# Mutating a minibinder against a NIPSNAP domain-containing protein

The target was a NIPSNAP domain-containing protein from Lactobacillaceae.

Target sequence: MKQLRIYTLKDQAAAHEYLENHWTKHLVSLPKFGIHVEKVFGENNPSGNCRVFALVSSSQDNLHELNAKYMQSDAFKDDMQGFDMTKIVSVEDVDLFPGENISNLF

Starting binder: MSRLERDLMMLGEKLSPVIEYEEDIERLYSSLDRLNKGEIDGARVDVILKDGKPMTVYAMVVDGELWASFILRN

The two are predicted to dock like this:
């Protein structure tokens, strides 16, 4: 399954810091929890670039459980060391389905 | 046409009849066209459905394949 994780930061500088300094650490840590990171990118939005998007996948059906284990781990704490967590305004998880299944949904 | 182009066209054709406002439909098709051309890798389009419910469309291209989600916003 694939999931889009959407992080909204307080401002563009916080989003850049999170993307550039902390997602490189997540790329090393997440696979240890069975979470493959397909792509990470910043928001390209005329109104402001305050979001970080991470496309993740797993061969397991329980990405929410895997992420919860990661979020409770020392690895996550170490990954976020030095980052002011109050800069993260919200986190949204969106499950994705393949385009070939769209005709089946309607 | 390619599989990606077919899937993007199908997404537009399935959603456009249920979207209330033409400007939302236009933004959707504009985003799908940019995804098809490789100008963007992902899009978020917020629309209002004909029954009045707000919905967010997420669409992404990964290794030439479309992945999508539709989220009702209550």
């Amino acid at each position: 399954m694939k999931q889009l994780r959407i992080y909204t930061l307080k401002d563009q500088a916080a989003a850049h810091e999170y993307l550039e300094n902390h997602w490189t650490k997540h790329l090393v840590s997440l696979p240890k929890f069975g979470i493959h990171v397909e792509k990470v990118f910043g928001e390209n939005n005329p109104s402001g670039n305050c979001r970080v998007f991470a496309l993740v996948s797993s061969s397991q059906d329980n990405l929410h459980e895997l992420n919860a284990k990661y979020m409770q781990s020392d690895a996550f704490k170490d990954d976020m060391q030095g980052f002011d967590m109050t800069k993260i305004v919200s986190v949204e998880d969106v499950d994705l389905f393949p385009g070939e299944n769209i005709s089946n949904l309607f | 046409m390619s599989r990606l182009e077919r899937d993007l066209m199908m997404l537009g054709e399935k959603l456009s009849p249920v979207i209330e406002y033409e400007e939302d439909i236009e933004r959707l098709y504009s985003s799908l066209d940019r995804l098809n051309k490789g100008e963007i890798d992902g899009a978020r389009v917020d629309v209002i459905l004909k029954d009045g419910k707000p919905m967010t469309v997420y669409a992404m291209v990964v290794d030439g394949e479309l992945w999508a989600s539709f989220i009702l916003r209550n």

All structures and effects on binding described here were computed, not measured.

## Round 1

Mutating the binder from Y to R at position 58 and S to N at position 69 was predicted to be deleterious. Y58, on strand 2, had rested against target L4, I6 and V94 and hydrogen-bonded to E92, while S69, on strand 3, had bonded to the target's D95 backbone. The variant could not be placed reliably, so neither mutation could be singled out. The starting design remained the parent sequence.

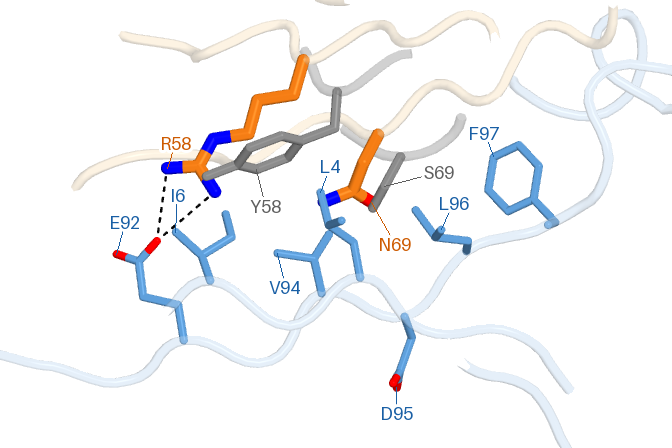
Y to R at position 58 and S to N at position 69 near target I6, E92, V94 and D95, with old side chains gray, new ones orange and target residues blue. The close-ups each come from a single predicted structure, whose polar contacts are dashed; only those that persist from model to model count as bonds in the text.

## Round 2

M to L at position 60, paired with S to L at position 69, ranked worse. The binder's M60 had reached a hydrophobic patch formed by target L4, F41, L55 and L96. Branched leucine might fit there less well, and at 69 it could not supply serine's hydroxyl, but without a dependable model of the complex both explanations stayed tentative.

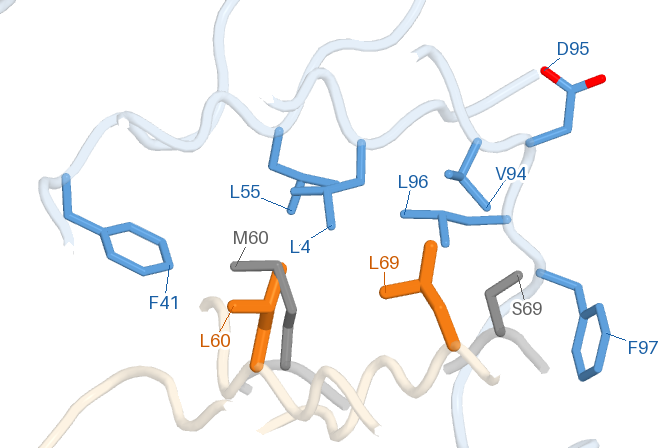
M to L at position 60 and S to L at position 69, with target L4, F41, L55, D95 and L96.

## Round 3

With A to Y at position 68, the modelled interaction became much stronger. Alanine on binder strand 3 had touched only target F97, to which it was also hydrogen-bonded backbone to backbone. Tyrosine kept this arrangement and extended to target P98, G99, I102 and L105, apparently filling space where the loop runs into a helix. Binder L15 and F70 lost their respective contacts with target F106 and F97, yet the variant became the parent sequence.

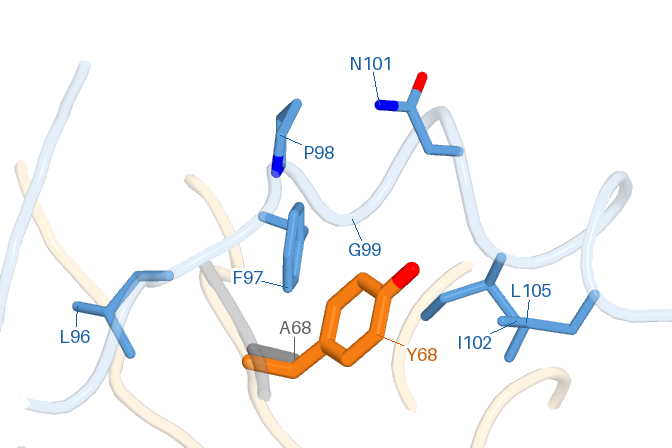
A to Y at position 68 among target F97, P98, G99, I102 and L105.

## Round 4

L to N at position 66 ranked far worse. Binder L66 had lain against target G99 and shared a main-chain hydrogen bond with it. Asparagine could in principle make the same bond, which suggests that the nonpolar side chain mattered, though the variant's placement was too uncertain to tell.

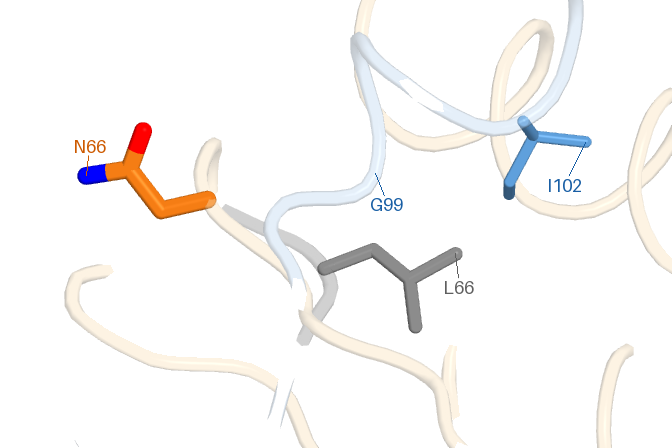
L to N at position 66 beside target G99 and I102, with the variant superimposed on the parent's pose.

## Round 5

Together, W to A at position 67 and F to I at position 70 greatly weakened the modelled interaction. The binder's tryptophan had covered target K2, L96, F97 and P98, whereas alanine only grazed L96 and F97. Isoleucine at 70 preserved the contact with target L105. Loss of the broad indole ring was therefore the likelier cause, although it was not tested alone.

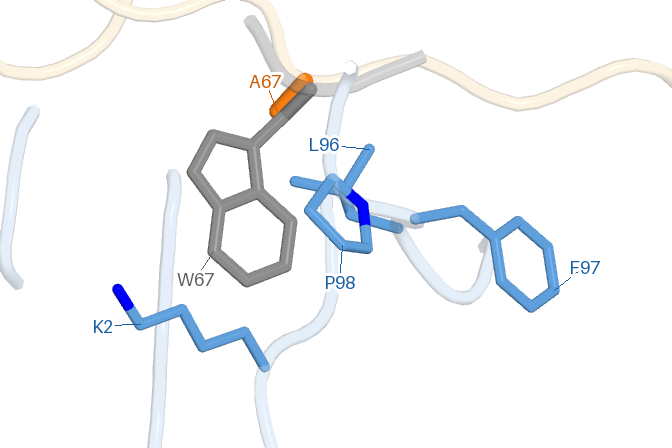
W to A at position 67, facing target K2, L96, F97 and P98.

## Round 6

L to W at position 11 was predicted to be strongly deleterious. Both side chains met target I102 from helix 1, but their neighbours rearranged: binder D7 left target G99, and binder M10 and K14 found new contacts. The bulky ring may have changed how the helix sat.

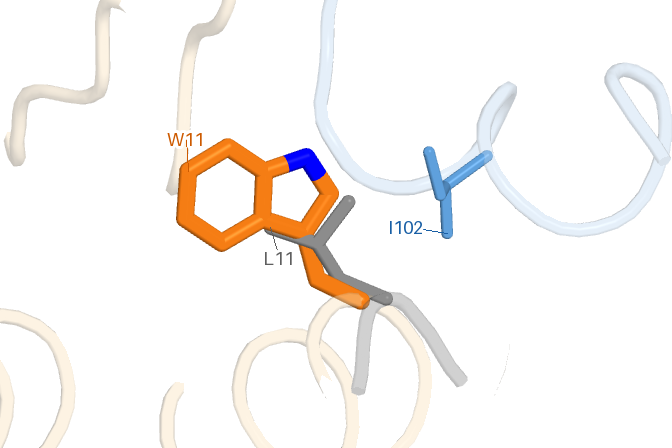
L to W at position 11 next to target I102.

## Round 7

The variant carrying V to I at position 62 and Y to Q at position 68 ranked far worse. On binder strand 2, I62 retained target L55 and added K2. Binder Q68 kept the backbone bond to target F97 but none of tyrosine's packing. That loss seemed the more plausible explanation, in keeping with round 3.

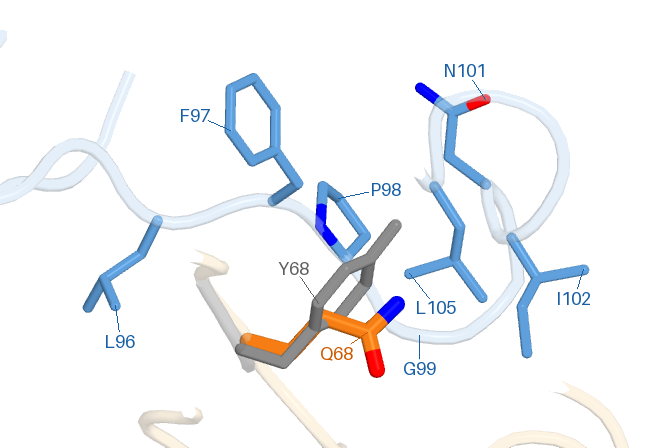
Y to Q at position 68, with target F97, P98, G99, I102 and L105.

## Round 8

D to G at position 7 with I to V at position 71 was predicted to be neutral, and neither was kept. In helix 1, glycine gave up aspartate's contact with target G99 and just brushed I102. On strand 3, valine met target V94 as isoleucine had. Neither original side chain appeared essential.

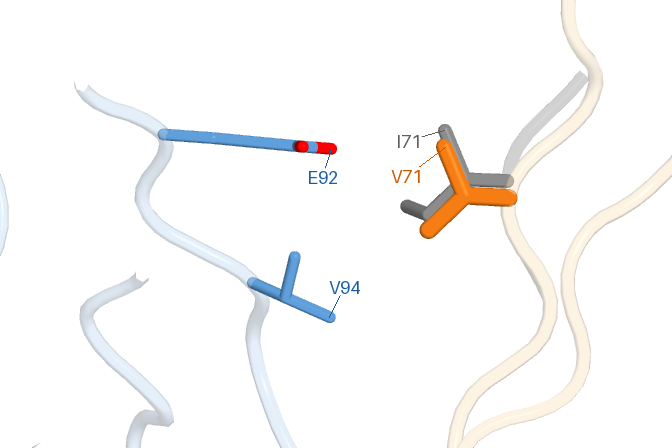
I to V at position 71 near target E92 and V94.

## Round 9

G to V at position 42 ranked better and entered the parent sequence. Glycine in this binder loop had made no lasting contact, while valine settled against target F41 and F53. Binder D41 also traded its salt bridge to target K39 for packing against target F41. Covering these aromatic rings probably outweighed the lost charge pair.

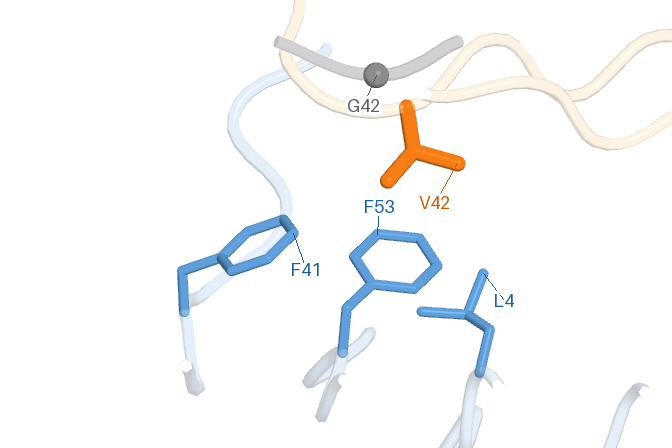
G to V at position 42, with target L4, F41 and F53.

## Round 10

The modelled interaction became much weaker with V to K at position 42. Lysine still touched target F41 but missed F53, and binder D41 returned to its salt bridge with target K39. A flexible, charged side chain seemed a poor substitute for valine on this aromatic surface.

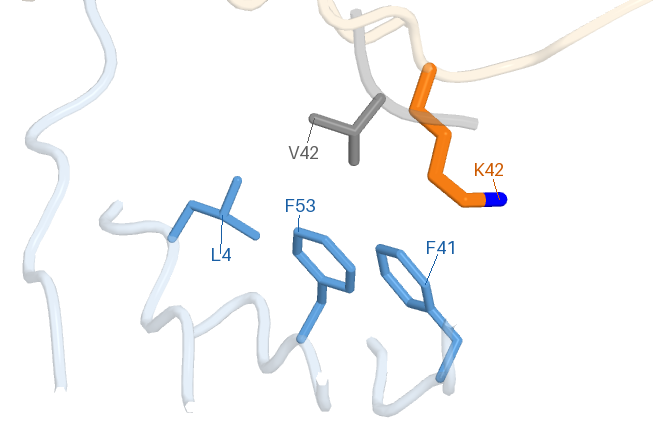
V to K at position 42, with target L4, F41 and F53.

## Round 11

L to K at position 11 ranked far below the parent sequence. Leucine's contact with target I102 disappeared, as did that of binder M10, and lysine found no stable partner. Binder Y29 and L32 now reached target F106, suggesting that a charge in this hydrophobic spot had shifted the binder.

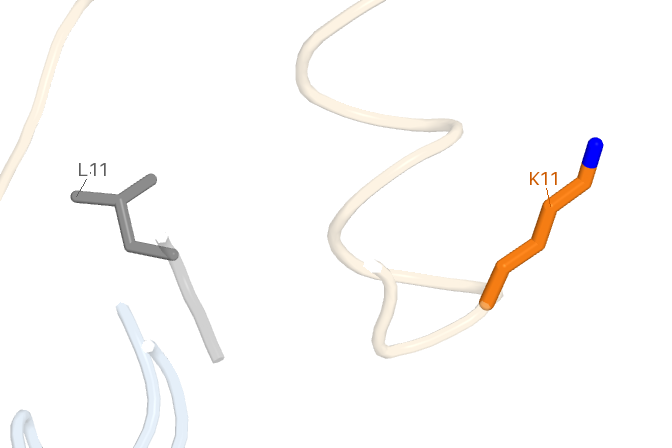
L to K at position 11, with the old binder overlaid on the new pose and no target residue near enough to draw.

## Round 12

M to N at position 60 was predicted to be highly deleterious. Of methionine's target partners, L4, F41, L55 and L96, asparagine retained only L55, which binder V62 in turn let go. The short, polar amide presumably could neither span this patch nor match its hydrophobic character.

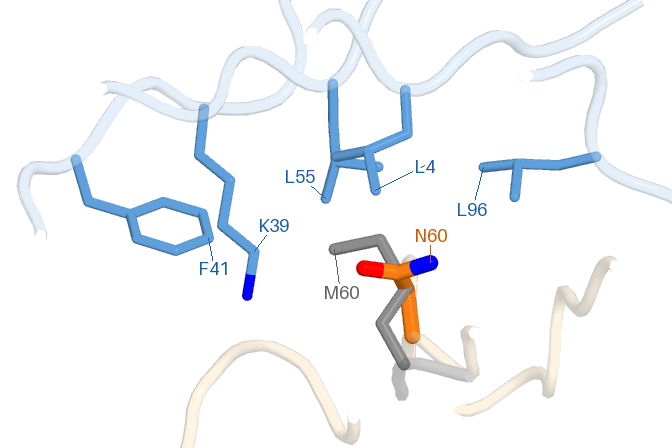
M to N at position 60 amid target L4, F41, L55 and L96.

## Round 13

Combining K to M at position 14 with V to T at position 42 made the modelled interaction far weaker. From helix 1, K14 had hydrogen-bonded to the target backbone at S103 and L105 and lain along those residues and F106. Methionine kept only the packing against L105. Threonine, shaped like valine but more polar, held target F41 and lost F53. Either mutation could have been responsible.

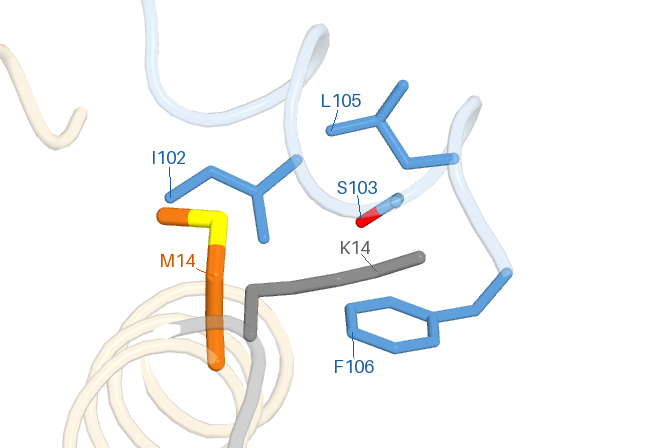
K to M at position 14 beside target S103, L105 and F106.

## Round 14

L to W at position 11, now in the parent sequence containing V42, again ranked far worse. Tryptophan maintained contact with target I102, but binder D7 left target G99 and binder K14 lost its bonds to the target backbone. Taken with the lysine variant, this pointed to a need for a hydrophobic residue of moderate size.

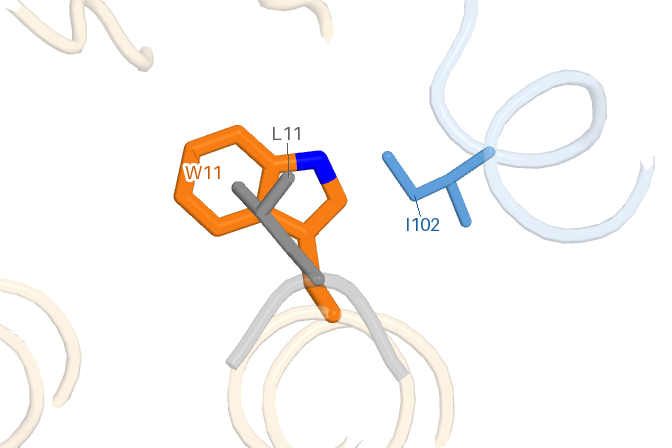
L to W at position 11 in the V42 binder, beside target I102.

## Round 15

L to F at position 15 left the ranking essentially unchanged, so leucine stayed. The ring added target L105 to leucine's existing contact with F106, but the extra reach from helix 1 brought no predicted benefit, for reasons the contacts did not reveal.

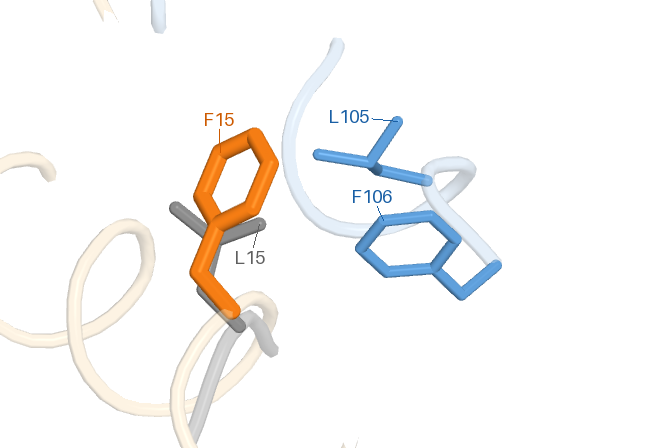
L to F at position 15 near target L105 and F106.

## Round 16

R to I at position 44 and F to V at position 70 were jointly predicted to be beneficial, and both were carried forward. On binder strand 1, R44 had pressed against target R51, bringing positive charges together; isoleucine instead leaned on target F53. Valine at 70 only skimmed target L105, where phenylalanine had packed, and binder Y68 gained a hydrogen bond to the target's N101 backbone. Relief of repulsion was a reasonable explanation, but the mutations were never separated.

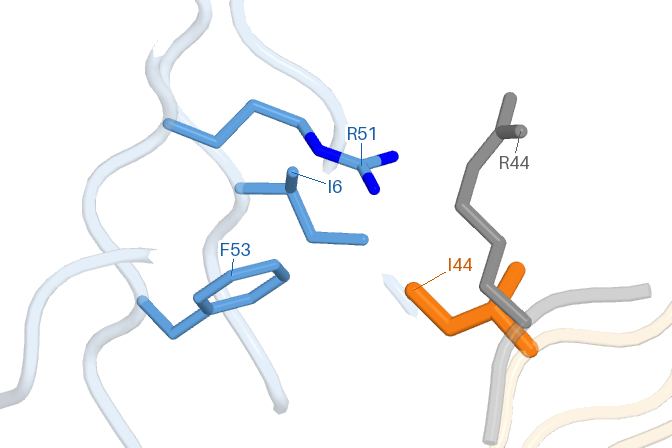
R to I at position 44, with target I6, R51 and F53.

## Round 17

R to T at position 3 plus S to L at position 69 ranked far worse. Binder R3 had made only glancing contact with target E100, and threonine had no consistent partner. Leucine at 69 exchanged the hydrogen bond to target D95 for packing against V94 and F97, while binder L11 and I44 lost target I102 and F53, respectively. Every replacement of S69 ranked worse, hinting that its hydroxyl mattered, though each came with another mutation.

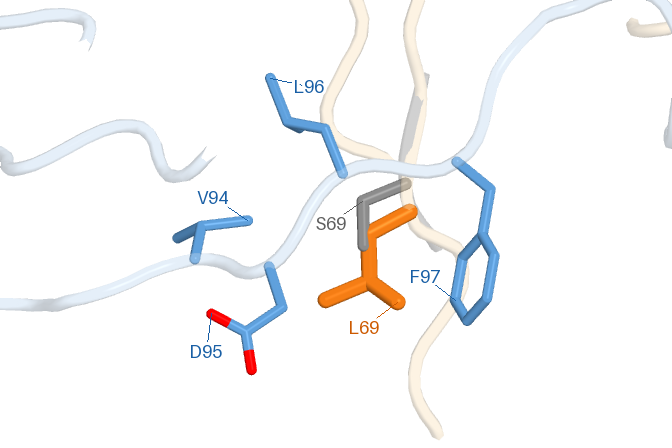
S to L at position 69 alongside target V94, D95, L96 and F97.

## The final design and what the target favors

The best design came from round 16 and ranked far better than the start. It carried G to V at position 42, R to I at position 44, A to Y at position 68 and F to V at position 70.

Final binder: MSRLERDLMMLGEKLSPVIEYEEDIERLYSSLDRLNKGEIDVAIVDVILKDGKPMTVYAMVVDGELWYSVILRN

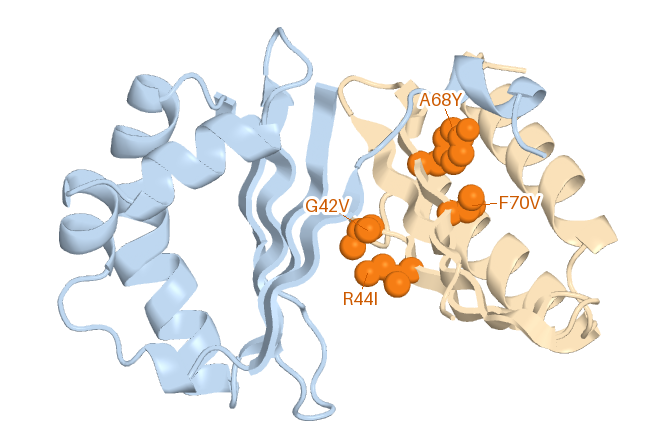
The final complex, with the target pale blue, the binder pale orange and side chains that differ from the start as orange spheres.

The predictions favored a binder strand paired with the target backbone at F97 and G99, presenting leucine at 66, large aromatics at 67 and 68, and probably serine at 69. Tyrosine at 68 gave the largest predicted gain. Over the target's hydrophobic sheet, around L4, F41, F53 and L55, they favored a long nonpolar residue at binder position 60, a compact one at 42 and, less certainly, an uncharged one at 44. Binder Y58 combined packing with a hydrogen bond to target E92. On helix 1, leucine suited position 11, and lysine at 14 could bond to the target backbone.

Binder positions 7, 15, 70 and 71 appeared more tolerant. The predictions argued against polar or charged replacements at 11, 42, 60 and 66, excess bulk at 11, removal of the rings at 67 and 68 and, more tentatively, a positive charge beside target R51.